The target was an RHS repeat protein from Leptolyngbya sp. SIO1E4.

Target sequence: MFTRTEYTRDGRIKARIDERGNPTEYRYDAVGHLTEMIYADDTPNNLSDKPRMTVTYDAAGRRMAETDALGYTTRYLYEELGRVTETHFL

Starting nanobody binder, numbered sequentially along the chain: QVQLQESGGGLVQAGGSLRLSCAASERTDSIQSVGWFRQGPGKEREFAAAISWILGTTYYADSVKGRFTISRDNDKNTVYLQMNSLKPDDTAVYYCAAGRFAGARALRTRSGVDYWGQGTQVTVSS

Modelled complex:
Amino acid sequence: MFTRTEYTRDGRIKARIDERGNPTEYRYDAVGHLTEMIYADDTPNNLSDKPRMTVTYDAAGRRMAETDALGYTTRYLYEELGRVTETHFL
Amino acid sequence: QVQLQESGGGLVQAGGSLRLSCAASERTDSIQSVGWFRQGPGKEREFAAAISWILGTTYYADSVKGRFTISRDNDKNTVYLQMNSLKPDDTAVYYCAAGRFAGARALRTRSGVDYWGQGTQVTVSS
């Protein structure tokens, strides 16, 4: 029994495969920010329905929102120095 | 396999502080969020705080917001709960909890918890 890590060409983690062969997958935008984490799911009919976390970023590269695997979204607003001023739990 | 070991509980006077620690026996992809639940005398186990391992984001129950701070130490595979301004109502067994989903809010219910610690007693005297 062993685990395995796959990497993108530029050295970021693309997937981690557990001892049962189930991958947790990582997706990135063009500048290298993590945008999606797709969890290992051993339910037989859920290829498109795998639980996942998603993240969006603003133009400055700051985390603007994340949606967890349970569907809950958290949004962040920033002031000019980049500090969070509001957190909205949707 | 994965074991969560709590420490730092004890007796403290109201207004005091304690720091709880939760060390995971190994780093694994099945632990993406770590947090704390607590169970006071005669009460149900309730969510207190959680942190996302990969995102570093935090989420707190309203009852502890502003007084408790959750943090992580990646090198030690450990999560901390700094509890300030403690009140007698904070008396409870505190359980470390961990789950496979990275969102800190994913731990807010017991159904999002994949691993539990054995608990550490915190007693706040008036």

All structures were computed, and every binding outcome was judged from those predicted interfaces rather than measured.

For A to V at position 102 with R to Y at position 105, both in the binder's CDR3, the predicted result was a large loss. The backbone of A102 had hydrogen-bonded to target Y39. R105 had lain against target Y72 and F89, with hydrogen bonds to T74 and the backbones of T73 and L90, a reach that tyrosine could hardly reproduce. No reliable pose emerged, and the starting design remained the incumbent.

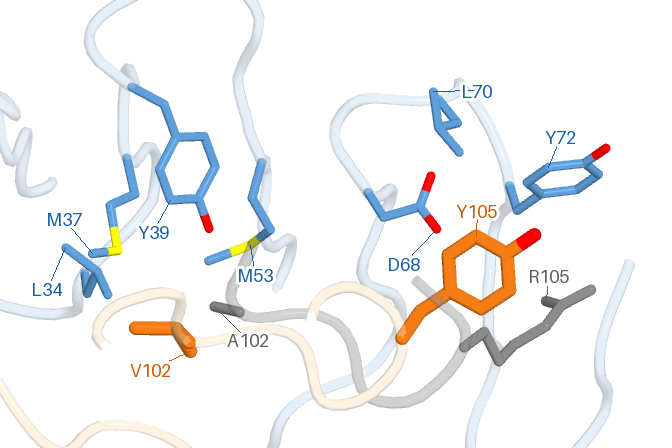
A to V at 102 and R to Y at 105 near target M37, Y39, D68 and Y72, with old side chains gray, new ones orange and target residues blue. Dashes in these pictures mark polar contacts in a single prediction; the text goes by what most predictions agree on, which may be fewer bonds.

With A to I introduced at CDR3 position 106, predicted affinity rose. Alanine had only grazed target D68 and L70, whereas isoleucine packed against both, suggesting that the larger nonpolar group filled unused space. Binder I54 gained packing on target M37, and T57 a hydrogen bond to target Y76. Against this, R105 lost its bond to target T74, and binder E26 approached the like-charged target E19. This variant became the incumbent.

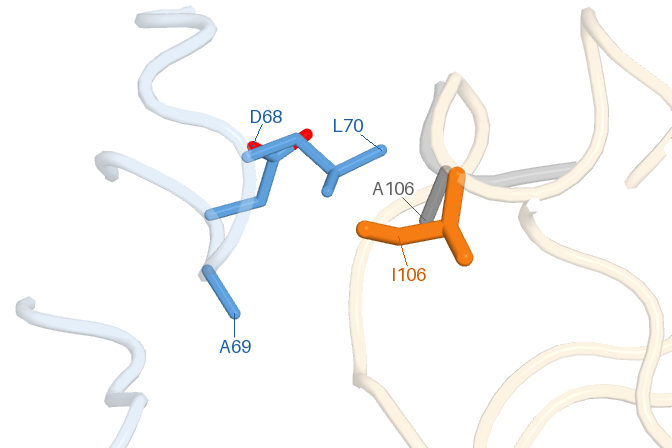
A to I at 106 beside target D68, A69 and L70.

Carrying Q to D at position 32 in CDR1 and I to L at position 54 in CDR2, the binder was predicted to bind better than the incumbent. Both original residues had packed on target M37. D32 made no persistent contact, and L54 only brushed target L34, M37 and M53. Binder L55 also lost its packing on target M53, and T57 its bond to target E66. These thinner contacts did not explain the gain, but both substitutions were carried forward.

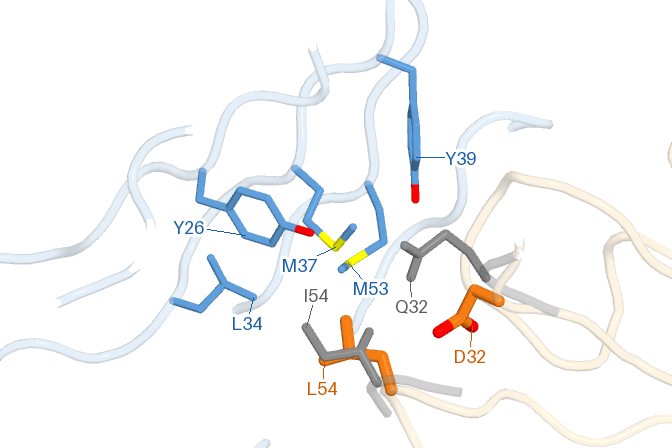
Q to D at 32 and I to L at 54 near target L34, M37, Y39 and M53.

For modelled binding, L to I at position 54 combined with R to W at position 105 was strongly detrimental. The complex could not be placed with confidence. Isoleucine had been accommodated at 54 earlier, so suspicion fell mainly on the rigid tryptophan, which replaced an arginine that both packed on target Y72 and F89 and bonded to the target backbone.

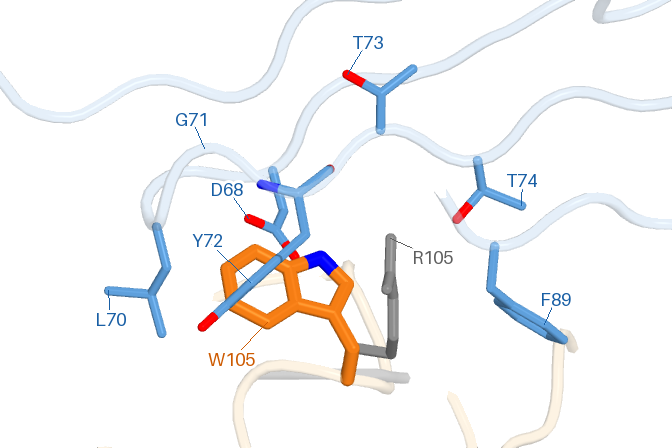
R to W at 105, overlaid on the earlier design's pose, near target Y72, T73, T74 and F89.

Once R to L was made at position 105 alone, the binder was expected to grip the target far more loosely than the incumbent did. No credible pose was found. Leucine offered nonpolar surface to target Y72 and F89 but no side-chain donor for the backbone of T73 and L90. As with tyrosine and tryptophan, hydrophobic bulk was apparently no substitute for arginine's long, flexible chain and charged tip.

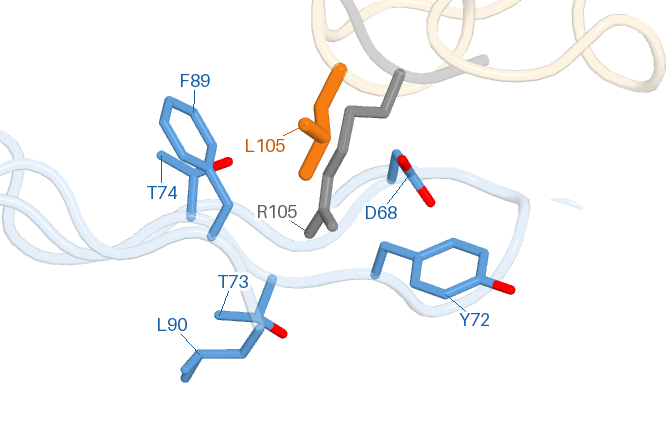
R to L at 105 near target Y72, T73, F89 and L90.

With L to D at CDR2 position 55, binding was predicted to be much poorer. L55 had rested against target R63 and E66, its backbone hydrogen-bonded to R63, and the variant had no dependable pose. Although these target residues are charged, their carbon stems offer nonpolar surface. Aspartate probably forfeited that packing while bringing a negative charge close to E66.

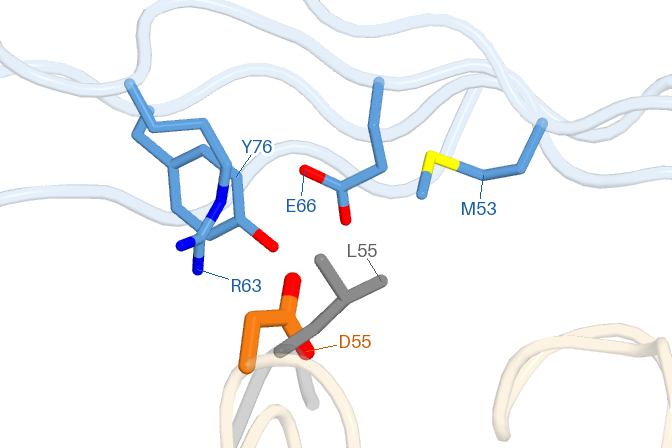
L to D at 55, overlaid on the earlier design's pose, near target M53, R63, E66 and Y76.

The computed verdict on I to A at position 106 with R to E at CDR3 position 108 was a loss. A106 lay against target L70 and Y72 instead of D68 and L70, while E108 gave up arginine's packing and hydrogen bond with Y72. The pose shifted, adding contacts to target T24, Y39 and M53 but losing those with A40 and A69 and the packing of binder T57 on F89. Reversing the earlier gain at 106 plausibly contributed.

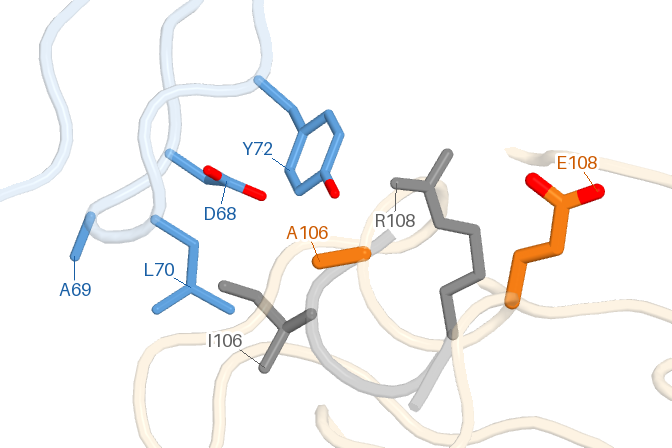
I to A at 106 and R to E at 108 near target D68, A69, L70 and Y72.

With L to F at position 54 and Y to D at CDR2 position 59, predicted affinity fell sharply. No pose was trustworthy. Aspartate removed the ring that had packed on target F89, and phenylalanine added bulk where leucine had lightly met target L34, M37 and M53. Either could have been responsible.

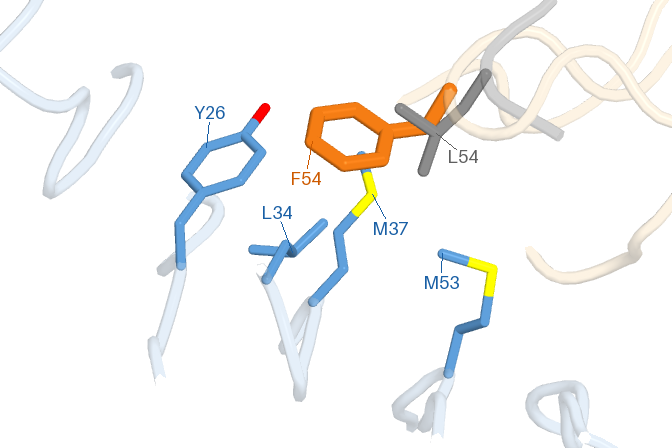
L to F at 54 near target Y26, L34, M37 and M53.

Bearing R to A at position 108 and G to A at position 112, both in CDR3, the binder was modelled as binding better than the incumbent. A108 lost arginine's contacts with target Y72, showing that they were dispensable here, and A112 skimmed target L70, which glycine had not. New packing joined binder A102 to target M53, I106 to A69, and T109 to L70, while R100 and R105 lost bonds to the target backbone at A40 and T73, respectively. Closer nonpolar seating of the loop may have outweighed the lost hydrogen bonds. The pair was adopted into the incumbent.

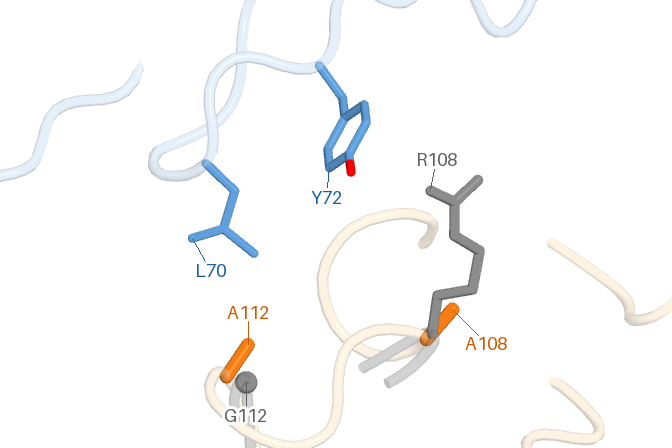
R to A at 108 and G to A at 112 near target L70 and Y72.

In terms of predicted binding, L to A at position 55 with F to A at CDR3 position 101 was highly detrimental. The variant yielded no convincing pose. Methyl groups presumably could replace neither leucine's packing on target R63 and E66 nor the phenyl ring's contact with target Y39, P51 and A69, though the two effects were not separated.

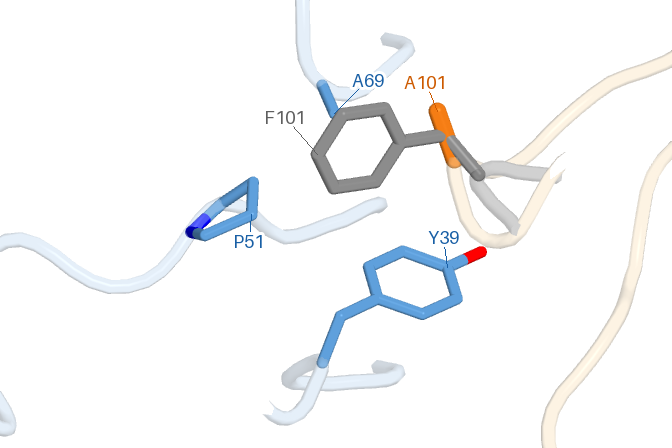
F to A at 101 near target Y39, P51 and A69.

After I to L at position 106 and A to W at position 112, the expected grip on the target was much looser than the incumbent's. The binding mode was unresolved. Leucine changed the branching of a side chain fitted against target D68, A69 and L70, and tryptophan may have crowded L70, which A112 had only skimmed.

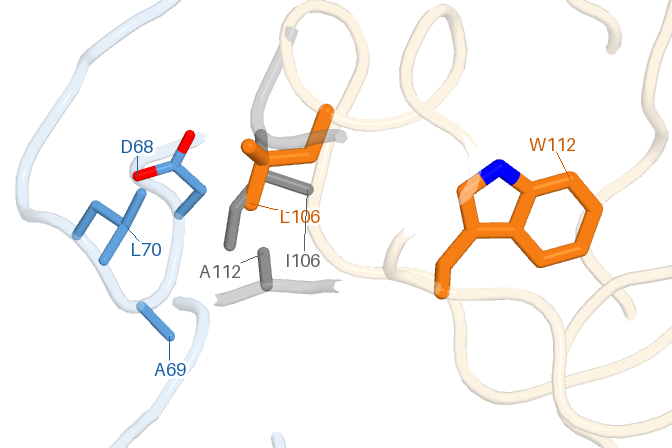
I to L at 106 and A to W at 112 near target D68, A69 and L70.

With A to L at position 102 alone, the forecast was for far poorer binding. L102 kept both the backbone hydrogen bond to target Y39 and the packing on target M53. The damage appeared in CDR2, where L55 lost its bond to target R63 and its packing on E66, and T57 lost its bond to target Y76. A larger residue at 102 thus seemed to disturb the neighbouring loop's seating, a reading compatible with the earlier valine variant.

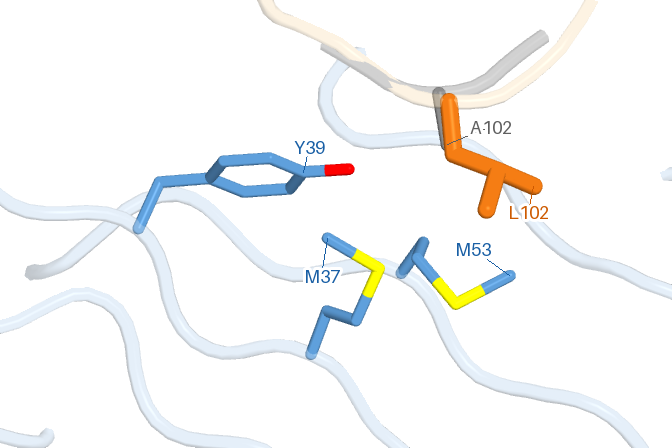
A to L at 102 near target M37, Y39 and M53.

For L to A at position 55 with T to I at CDR3 position 109, the predicted call was a large loss. No pose could be assigned reliably. T109 had packed on target L70, a neighbour that might in principle suit isoleucine. Shortening L55 again removed a side chain that had covered target R63 and E66, although its share of the loss was not isolated.

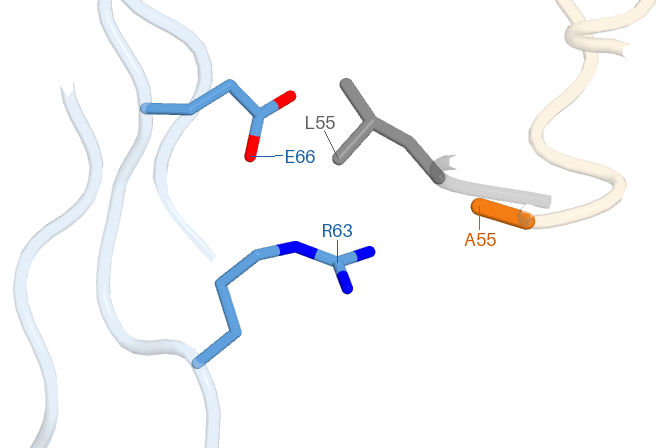
L to A at 55, overlaid on the earlier design's pose, beside target R63 and E66.

When R to S at CDR3 position 100 was introduced with A to R at position 102, computed affinity dropped steeply. The model gave no secure placement. R100 had made only glancing contact with target Y39 and A40, so the likelier cause was the long, charged arginine at 102, where a small residue had sat against target M53.

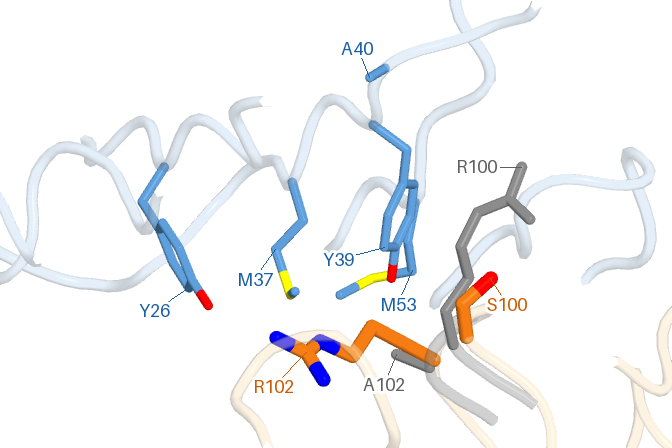
R to S at 100 and A to R at 102, overlaid on the earlier design's pose, near target M37, Y39, A40 and M53.

Carrying L to E at position 54 and Y to I at position 59, the binder was predicted to bind far worse than the incumbent. Its pose was indeterminate. Glutamate would have brought a charge to the nonpolar target residues L34, M37 and M53, while isoleucine, though hydrophobic, lacked the reach and flat face that tyrosine had presented to target F89.

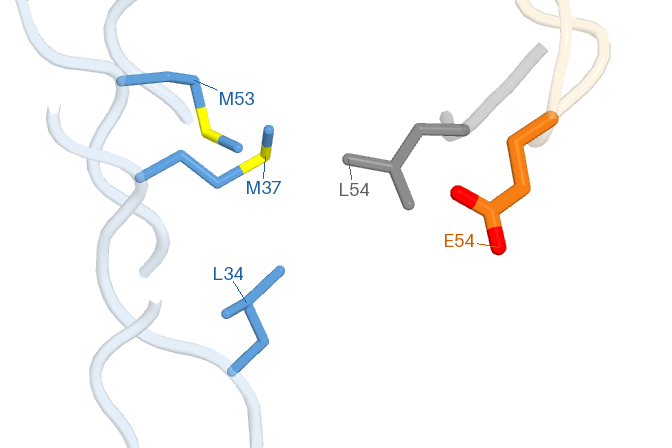
L to E at 54, overlaid on the earlier design's pose, near target L34, M37 and M53.

As far as modelled binding went, L to Q at position 54 with Y to S at position 59 was markedly detrimental. Q54 packed on target Y26 and M37, but S59 lost touch with target F89, and the pose moved. Binder T57 lost its contacts with target Y76 and F89, and I106 its packing on target A69. Fuller contact at 54 and a restored bond from R100 to the backbone of target A40 evidently did not compensate.

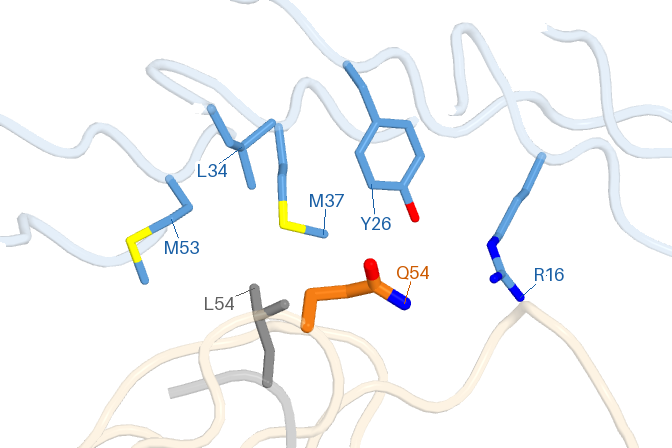
L to Q at 54 near target Y26, L34, M37 and M53.

Once Y to A at position 59 and F to L at position 101 were made, the predicted hold on the target was far weaker than the incumbent's. A59 did not reach target F89, and L101 kept target Y39 and A69 but lost P51. Binder L54 gained packing on target M37, and R105 regained its bond to the backbone of target T73. T57, however, again lost target Y76 and F89, suggesting that the Y59 ring helped hold this part of CDR2 in place.

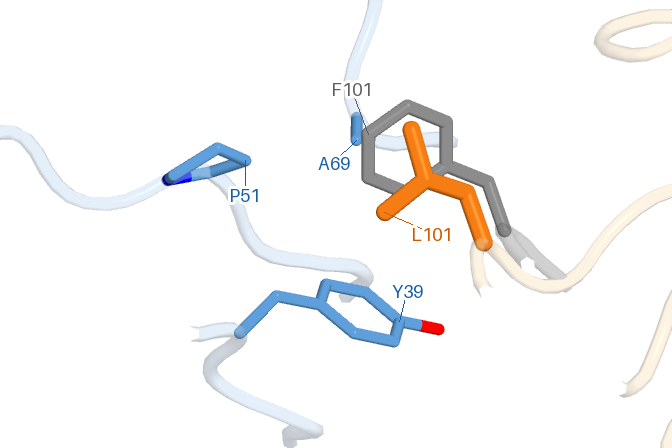
F to L at 101 near target Y39, P51 and A69.

With A to M at position 102 and I to H at position 106, binding was expected to be much poorer. No well-defined complex was obtained. Methionine again enlarged the residue facing target Y39 and M53, and histidine put a polar ring where isoleucine had packed on target D68, A69 and L70. Either change may have sufficed.

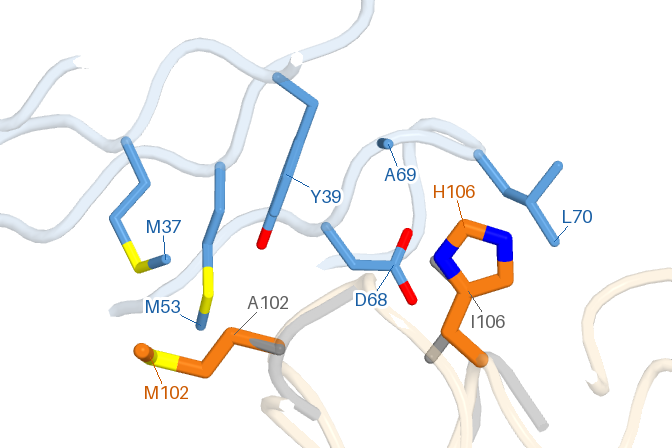
A to M at 102 and I to H at 106 near target Y39, M53, D68, A69 and L70.

The best design overall therefore carried Q to D at position 32, I to L at 54, A to I at 106, R to A at 108 and G to A at 112. It was predicted to bind far better than the starting design, with moderate confidence in the modelled interface.

Final sequence: QVQLQESGGGLVQAGGSLRLSCAASERTDSIDSVGWFRQGPGKEREFAAAISWLLGTTYYADSVKGRFTISRDNDKNTVYLQMNSLKPDDTAVYYCAAGRFAGARILATRSAVDYWGQGTQVTVSS

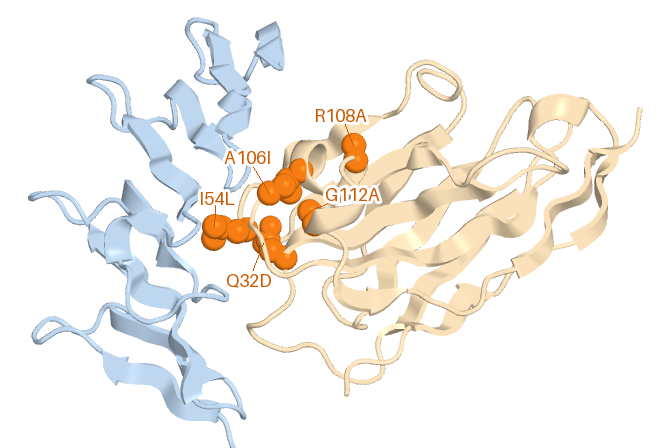
The final complex, with the target pale blue, the binder pale orange and side chains differing from the start as orange spheres.

The predictions favored a binder whose CDR3 packed closely over the target's strands and adjoining loops. This meant a small residue at 102, with its backbone bonded to target Y39; isoleucine at 106 against target D68, A69 and L70; and arginine at 105 across target Y72 and F89. In CDR2, they favored leucine at 55 on target R63 and E66. Each of these preferences was supported by a single substitution.

Support was less direct for aromatic rings at 101, against target Y39, P51 and A69, and at 59, against target F89, because these positions changed only in pairs. The same held for D32 with L54 and for alanines at 108 and 112. Binder T57 on target Y76 and F89, T109 on L70, and D29 on R16 completed the interface, while the like-charge approach of binder E26 to target E19 remained untested.

The models argued against enlarging 102, replacing R105 with a hydrophobic or aromatic residue, shortening or charging L55, and removing either ring. Added bulk was favored at 106, where alanine had left room, but not at 102, where leucine kept the local contacts at the expense of those made by CDR2.